Side-chain swaps in a minibinder against a DinB-like protein

The binder covers a surface of acidic loops and histidine-bearing helices, edged with lysines, on a DinB-like domain-containing protein from an Actinomycetes bacterium. Every structure and binding effect described here comes from computation, with nothing measured.

Target: MEIIDYARDYEAATKYFTELVSRLKPTDLDKSAPGEWTPRQVIHHLADSETQSYVRIRKLMAEPAGSTIQGWDEGMWAENAVLGYTTLPVENSIAVFKSVRAASLDILKRLSLEDLERSGVHTDKGNYTVAKWIKNHTNHPRSHVEQIEKAVAGA

Starting binder, the first working design: QPLTPQQQRMQNKRQKRAAHRQLLQIGASPQGAAAIAVVKRIAREHGMYAVLFDDDYDEDGYDDDDNDPNLAARIDMMLSVIKFLARQV

The predicted pose of the binder on its target:
């Protein structure tokens, strides 16, 4: 695959998620099957996940090989009362997601195929490459579209 | 009190992260790396490779089926075998 193909897939995943979110009614935001996240919680998670992604690609490109890629516990963030996953309006998290995905796409478009093997060390997973960053973060919003759709249907 | 499906998925991710950290430590030696390779092959043969060794695992993605309440026990068993094999050489 060429960089232009990766960039196309990345942008398509962003649009797939933002189009779903644009169709949600305010009353959909707090729907869920029992014991599952609501769309509100998923949207806040996506914003927080994208901020991790933002830092990772910049670190992989700007810092020496072997630099630390910090892992995170997304469940712990989602459960924290101050971070407000169950209560905060979604508008700021939607804006973060859109802006951060756009900024990350700008960087992705500037990569060469040689750059894909640049690596750091993830605190949990070990070897962590630009290729792994592309694969995981391109598709991440798509997996959470499924989660939102189930939440709306299960209510 | 049983975990909800989402709590179970988060717990499973925590178990995988902790296990991966242990694998990094164990694999830093030739003996540990050899032990991991043996268990990877056995896990592949028994349909358990994805439990601990899936390179495509998205650390914060959604997988509806990633809520096995027995995952911790499966991981602990595999790690115990790896640690045992690493000490045999």
């Amino acid at each position: 695959m060429e960089i232009i193909d990766y960039a196309r897939d990345y942008e398509a995943a962003t649009k797939y998620f933002t189009e779903l979110v644009s169709r949600l009614k305010p009353t959909d935001l707090d729907k869920s099957a029992p014991g599952e996240w609501t769309p509100r919680q998923v949207i806040h998670h996506l914003a927080d996940s994208e901020t991790q992604s933002y830092v990772r690609i910049r670190k992989l490109m700007a810092e020496p090989a072997g630099s630390t890629i910090q892992g995170w516990d997304e469940g712990m963030w989602a459960e924290n009362a101050v971070l407000g996953y169950t209560t905060l309006p979604v508008e700021n998290s939607i804006a973060v997601f859109k802006s951060v995905r756009a900024a990350s796409l700008d960087i992705l478009k500037r990569l060469s195929l040689e750059d894909l093997e640049r690596s750091g060390v993830h605190t949990d997973k070990g070897n962590y490459t630009v290729a792994k960053w592309i694969k995981n973060h391109t598709n991440h919003p798509r997996s959470h579209v499924e989660q939102i759709e189930k939440a709306v249907a299960g209510a | 009190q049983p975990l909800t499906p989402q709590q179970q998925r988060m717990q499973n991710k925590r178990q995988k992260r902790a296990a991966h950290r242990q694998l990094l430590q164990i694999g830093a030696s030739p003996q540990g790396a050899a032990a991991i390779a043996v268990v990877k092959r056995i896990a592949r043969e028994h349909g358990m490779y994805a439990v601990l060794f899936d390179d495509d695992y998205d650390e914060d993605g959604y997988d509806d089926d990633d809520n096995d309440p027995n995952l911790a026990a499966r991981i602990d068993m595999m790690l115990s075998v790896i640690k045992f094999l690493a000490r045999q050489v």

1. Q: The binder's first-helix Leu24 rests on target Gly126. Could asparagine in place of Leu24 weaken the interaction? A: Unlikely; predicted binding stays similar, and the working design is unchanged. Asn24 hydrogen-bonds to the backbone of target Asp124, perhaps trading one modest contact for another.

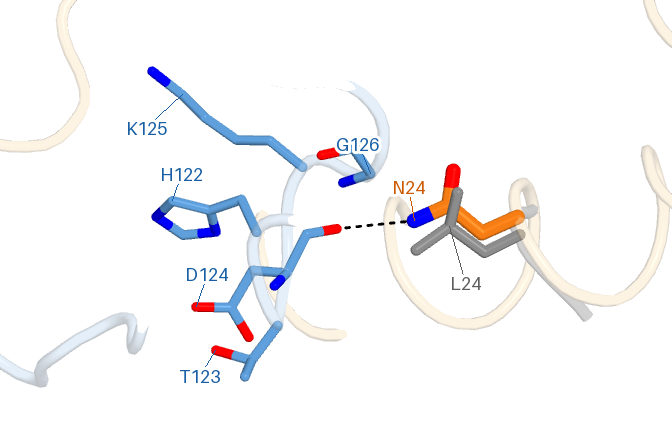
Asparagine in place of Leu24 near target Asp124 and Gly126, with the old side chain gray, the new one orange and target residues blue. These views use one predicted model apiece and draw its polar contacts as dashes; some don't hold up in repeat predictions, and the text doesn't count them.

2. Q: The binder's helical Pro5 touches target Gly35, and its loop residue Tyr62 lies across target Ser143, His144, Glu146 and Gln147. With valine in place of Pro5 and asparagine in place of Tyr62, would binding remain the same? A: No, it is predicted to fall sharply, and both swaps are dropped. Val5 meets target Glu36, while Asn62 only grazes Ser143 and Gln147. Losing the broad ring may matter, though either swap could contribute.

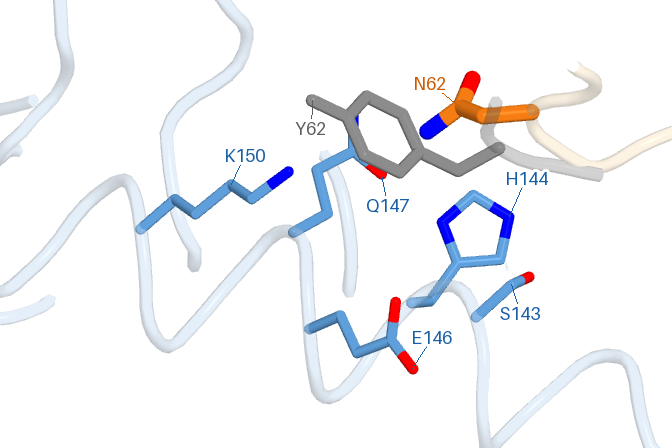
Asparagine in place of Tyr62, with target Ser143, His144, Glu146 and Gln147.

3. Q: The binder's helical Arg9 forms a salt bridge with target Glu36. With methionine in place of Arg9, is binding tightened or loosened? A: Loosened, by the look of the prediction, so arginine stays. Met9 finds no lasting partner, probably because an uncharged chain cannot pair with the carboxylate.

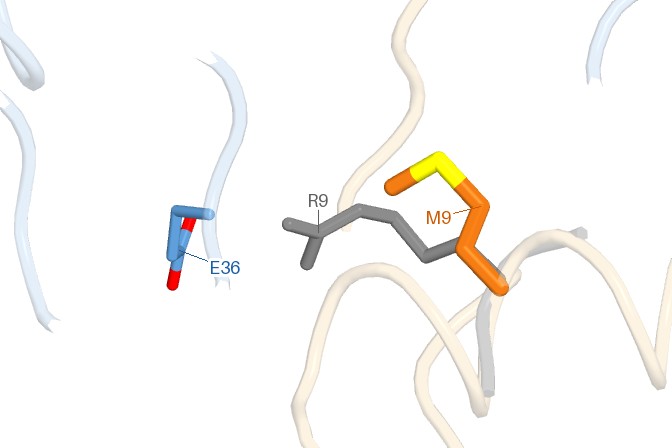
Methionine in place of Arg9, with target Glu36.

4. Q: The binder's helical Arg17 pairs with target Asp73 and leans on Asp124. Could serine in place of Arg17 weaken the interaction? A: Yes, the model expects weaker binding, and the swap is discarded. Ser17 touches only Asp124, apparently lacking the reach and charge this acidic patch suits.

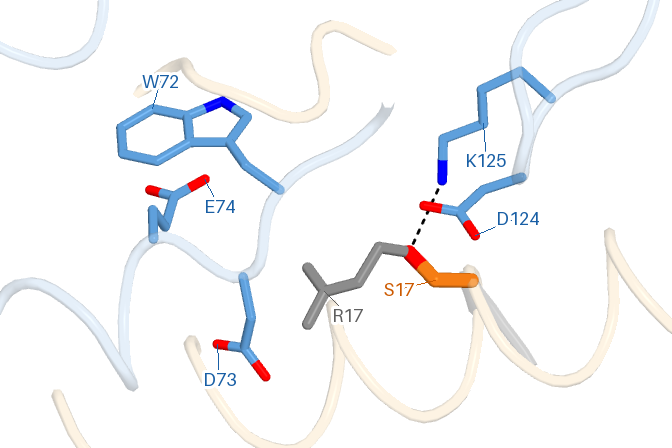
Serine in place of Arg17, with target Asp73, Glu74 and Asp124.

5. Q: Binder Tyr62 covers the target helix from Ser143 to Gln147. If asparagine in place of Tyr62 were the only difference, would binding remain the same? A: No, predicted binding decreases, so tyrosine stays. Asn62 packs only on Gln147, suggesting that the ring's breadth matters. The loss is smaller than in variant 2, so Val5 probably added a cost there.

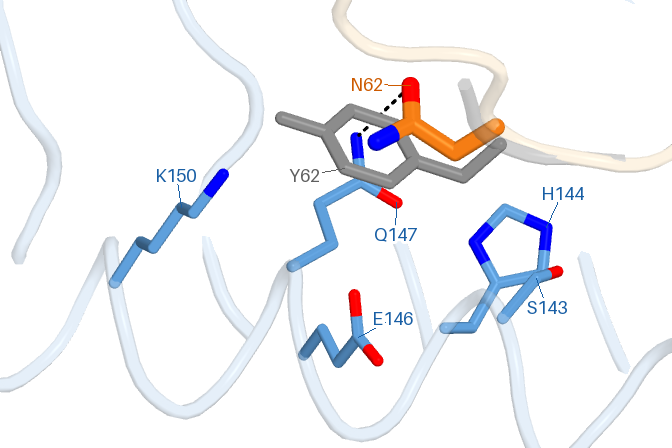
Asparagine in place of Tyr62, with target Ser143, His144 and Gln147.

6. Q: In the binder's loop, Tyr57 makes a backbone hydrogen bond to target Lys125, and Asp60 nestles among target His45, Ser49, Trp72, Glu74, His140 and His144. With lysine in place of Tyr57 and asparagine in place of Asp60, is binding tightened or loosened? A: Tightened, the prediction says, and this variant becomes the working design. Lys57 keeps the backbone bond. Asn60 hydrogen-bonds to His45, Trp72 and Glu74, while binder Asp58 takes up His140. A neutral amide may suit Glu74 better than another acid does, but neither swap can be credited alone.

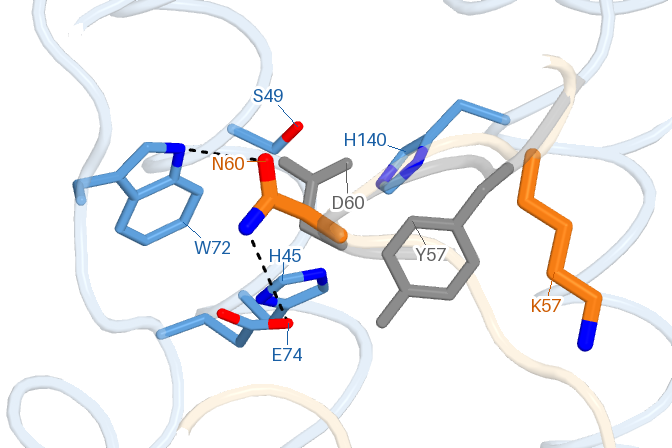
Asparagine in place of Asp60 and lysine in place of Tyr57, with target His45, Trp72, Glu74 and His140.

7. Q: The binder's helical Gln6 bonds backbone to backbone with target Gly35 and rests on Trp37. Its loop residue Glu59 pairs with target Arg56 and hydrogen-bonds to His122. Could glutamate in place of Gln6 and methionine in place of Glu59 weaken the interaction? A: Yes, severely in the prediction, and neither is kept. The model cannot place this variant reliably, so its contacts are unknown. Removing Arg56's partner or adding an acid near target Glu36 might be responsible.

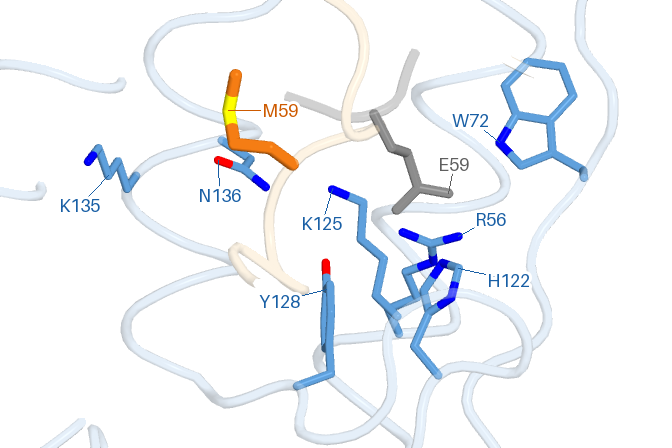
Methionine in place of Glu59 near target Arg56, His122 and Lys125, with the variant laid onto the earlier design's pose.

8. Q: The binder's helical His20 brushes target Asp124, and Tyr62 packs on target Ser143, Glu146 and Gln147. With aspartate in place of His20 and serine in place of Tyr62, would binding remain the same? A: No, computed binding declines, and the pair is set aside. Asp20 gains a salt bridge with target Lys125, but Ser62 reaches only Ser143. The lost ring plausibly outweighs the new bridge, although the effects are not separated.

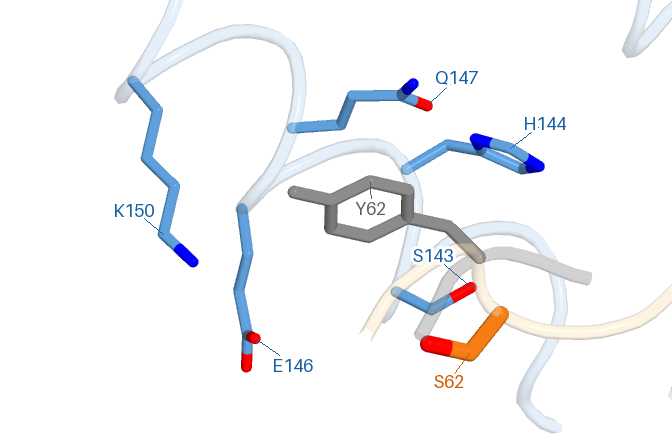
Serine in place of Tyr62, with target Ser143, Glu146 and Gln147.

9. Q: Binder Leu24 touches target Gly126, and the loop's Asp58 sits on target Asn136 and His140, hydrogen-bonding to the latter. With valine in place of Leu24 and asparagine in place of Asp58, is binding tightened or loosened? A: Seemingly neither in the model, so the working design stands. Val24 skims the target loop. Asn58 keeps the packing and bonds to Asn136's backbone, suggesting that the charge here is dispensable.

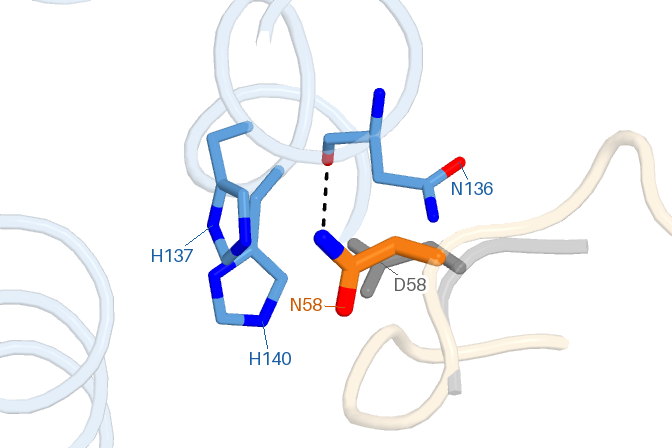
Asparagine in place of Asp58, with target Asn136, His137 and His140.

10. Q: Binder Asn60 hydrogen-bonds to target His45, Trp72 and Glu74. Could leucine in place of Asn60 weaken the interaction? A: Yes, weaker binding is predicted, and asparagine remains. Leu60 packs on target Trp72, His137 and His140, while binder Asp58 loses its hold on His140. Leucine's side chain cannot hydrogen-bond, which probably suits this polar pocket poorly.

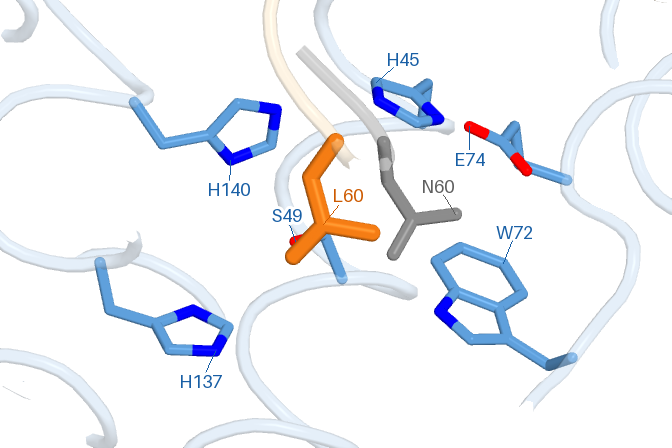
Leucine in place of Asn60, with target His45, Trp72, Glu74 and His140.

11. Q: Binder Arg9 pairs with target Glu36, and binder Glu59 engages target Arg56, His122 and Lys125. With lysine in place of Arg9 and tyrosine in place of Glu59, would binding remain the same? A: No, it is expected to drop steeply, so both are rejected. Lys9 preserves its salt bridge, whereas Tyr59 merely rests on Lys125. As in variant 7, suspicion falls on the missing acid, though neither variant isolates it.

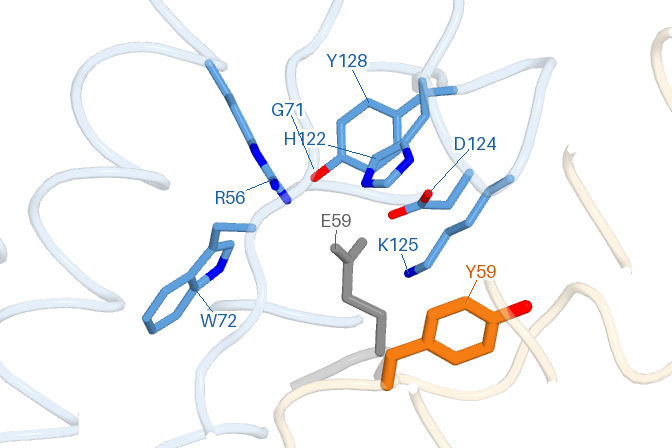
Tyrosine in place of Glu59, with target Arg56, His122 and Lys125.

12. Q: Binder His20 makes only glancing contact with target Asp124. With glutamine in place of His20, is binding tightened or loosened? A: Tightened, going by the model, and glutamine joins the working design. Gln20 itself just brushes target Asp124 and Lys125. Elsewhere, binder Asp56 packs on target Lys135 and binder Asn60 bonds to target Trp72's backbone, but the contacts offer no clear explanation.

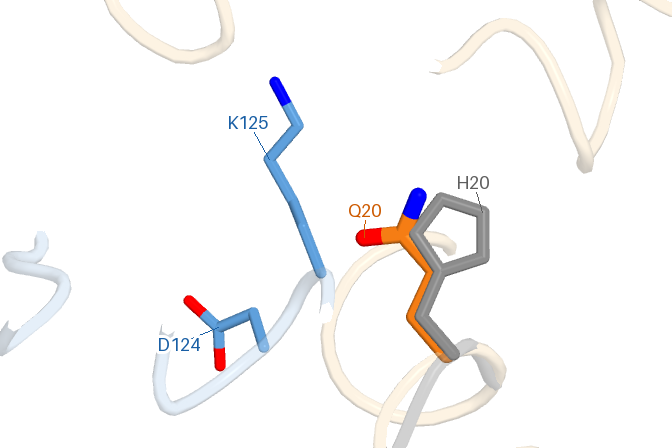
Glutamine in place of His20, with target Asp124 and Lys125.

13. Q: Binder Arg17 now pairs with target Glu74 and leans on Asp124. Could tyrosine in place of Arg17 weaken the interaction? A: Yes, predicted binding weakens greatly, and arginine is retained. Tyr17 packs on target Asp124 and Lys125 but forms no salt bridge. Together with the serine result, this suggests that bulk cannot replace positive charge here.

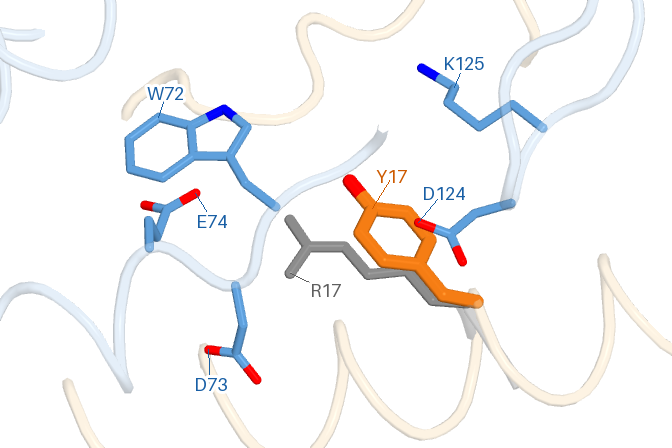
Tyrosine in place of Arg17, with target Glu74, Asp124 and Lys125.

14. Q: Binder Arg17 and Asn60 both engage target Glu74, and Asn60 also bonds to target His45 and Trp72. With glutamate in place of Arg17 and leucine in place of Asn60, would binding remain the same? A: No, a large decrease is computed, and neither swap goes forward. Glu17 faces the like charge of target Asp124, while Leu60 leaves the pocket for target Asn136. Leucine alone cost less in variant 10, so the charge reversal probably deepens the loss.

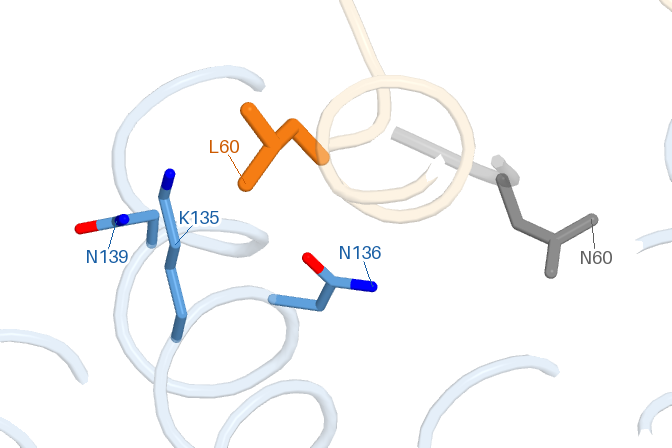
Leucine in place of Asn60 near target Lys135, Asn136 and Asn139, with the old binder laid onto the new pose.

15. Q: Binder Pro5 rests on target Gly35 and Glu36, and Tyr62 spans target Ser143 to Gln147. With leucine in place of both Pro5 and Tyr62, is binding tightened or loosened? A: Loosened, as modelled, so the working design holds. Leu5 keeps only Glu36, and Leu62 only Gln147. A hydrophobic chain seems unable to match the ring's coverage, though losing proline may also count.

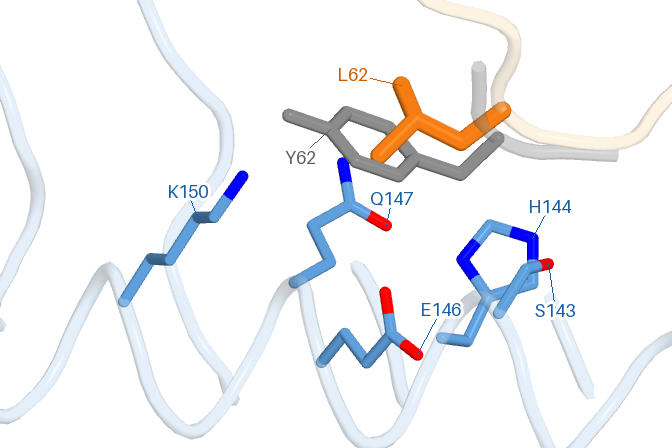
Leucine in place of Tyr62, with target Ser143, His144, Glu146 and Gln147.

16. Q: Binder Gln6 contacts target Gly35 and Trp37, and the helical Arg21 pairs with target Asp124. Could arginine in place of Gln6 and lysine in place of Arg21 weaken the interaction? A: Yes, the prediction is weaker, and both are left out. Lys21 keeps its salt bridge and Arg6 adds one with target Glu79, but binder Thr4 and Pro5 lose their packing on the target's Gly35 loop. That slippage may offset the added bridge, with neither swap singled out.

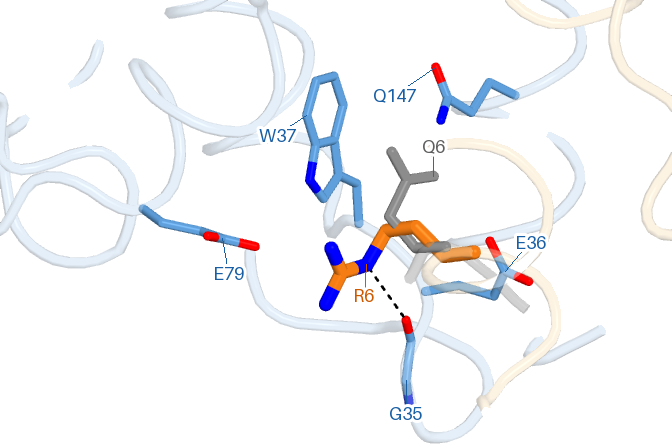
Arginine in place of Gln6, with target Gly35, Glu36, Trp37 and Glu79.

The best design overall is variant 12, carrying Lys57, Asn60 and Gln20. Its interface is confidently modelled, and it is predicted to bind far better than the start.

Final binder: QPLTPQQQRMQNKRQKRAAQRQLLQIGASPQGAAAIAVVKRIAREHGMYAVLFDDDKDENGYDDDDNDPNLAARIDMMLSVIKFLARQV

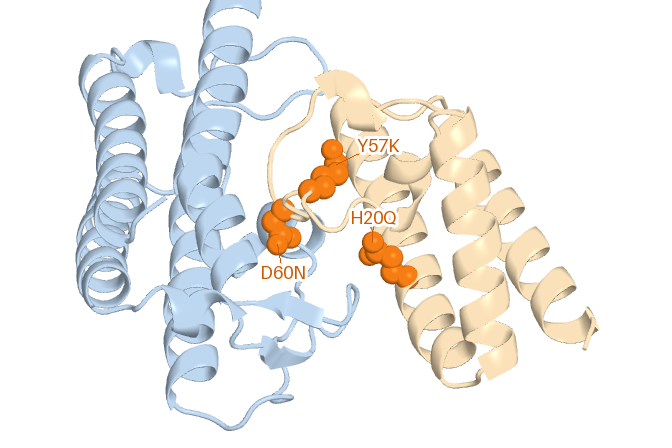
The final complex, with the target pale blue, the binder pale orange and side chains that differ from the start as orange spheres.

For this target, the predictions favor positive side chains along the binder's first helix, notably Arg9 facing target Glu36 and Arg17 facing the acidic patch of target Asp73, Glu74 and Asp124. Binder Lys13, Arg14 and Arg21 also form salt bridges with that patch. In the binder's loop, they favor an acid at 59 for target Arg56, a small polar amide at 60 for target Trp72 and Glu74, and a broad tyrosine ring at 62 across the target helix. Lysine at 57 is supported only together with Asn60, and glutamine is preferred to histidine at 20 for unclear reasons. Binder positions 24 and 58 appear tolerant of the swaps tried.

The predictions argue against removing the positive charge at binder positions 9 or 17, putting leucine at 60, or shrinking Tyr62. More tentatively, they argue against neutralizing Glu59 or disturbing Pro5 and Gln6 where they meet the target's Gly35 loop.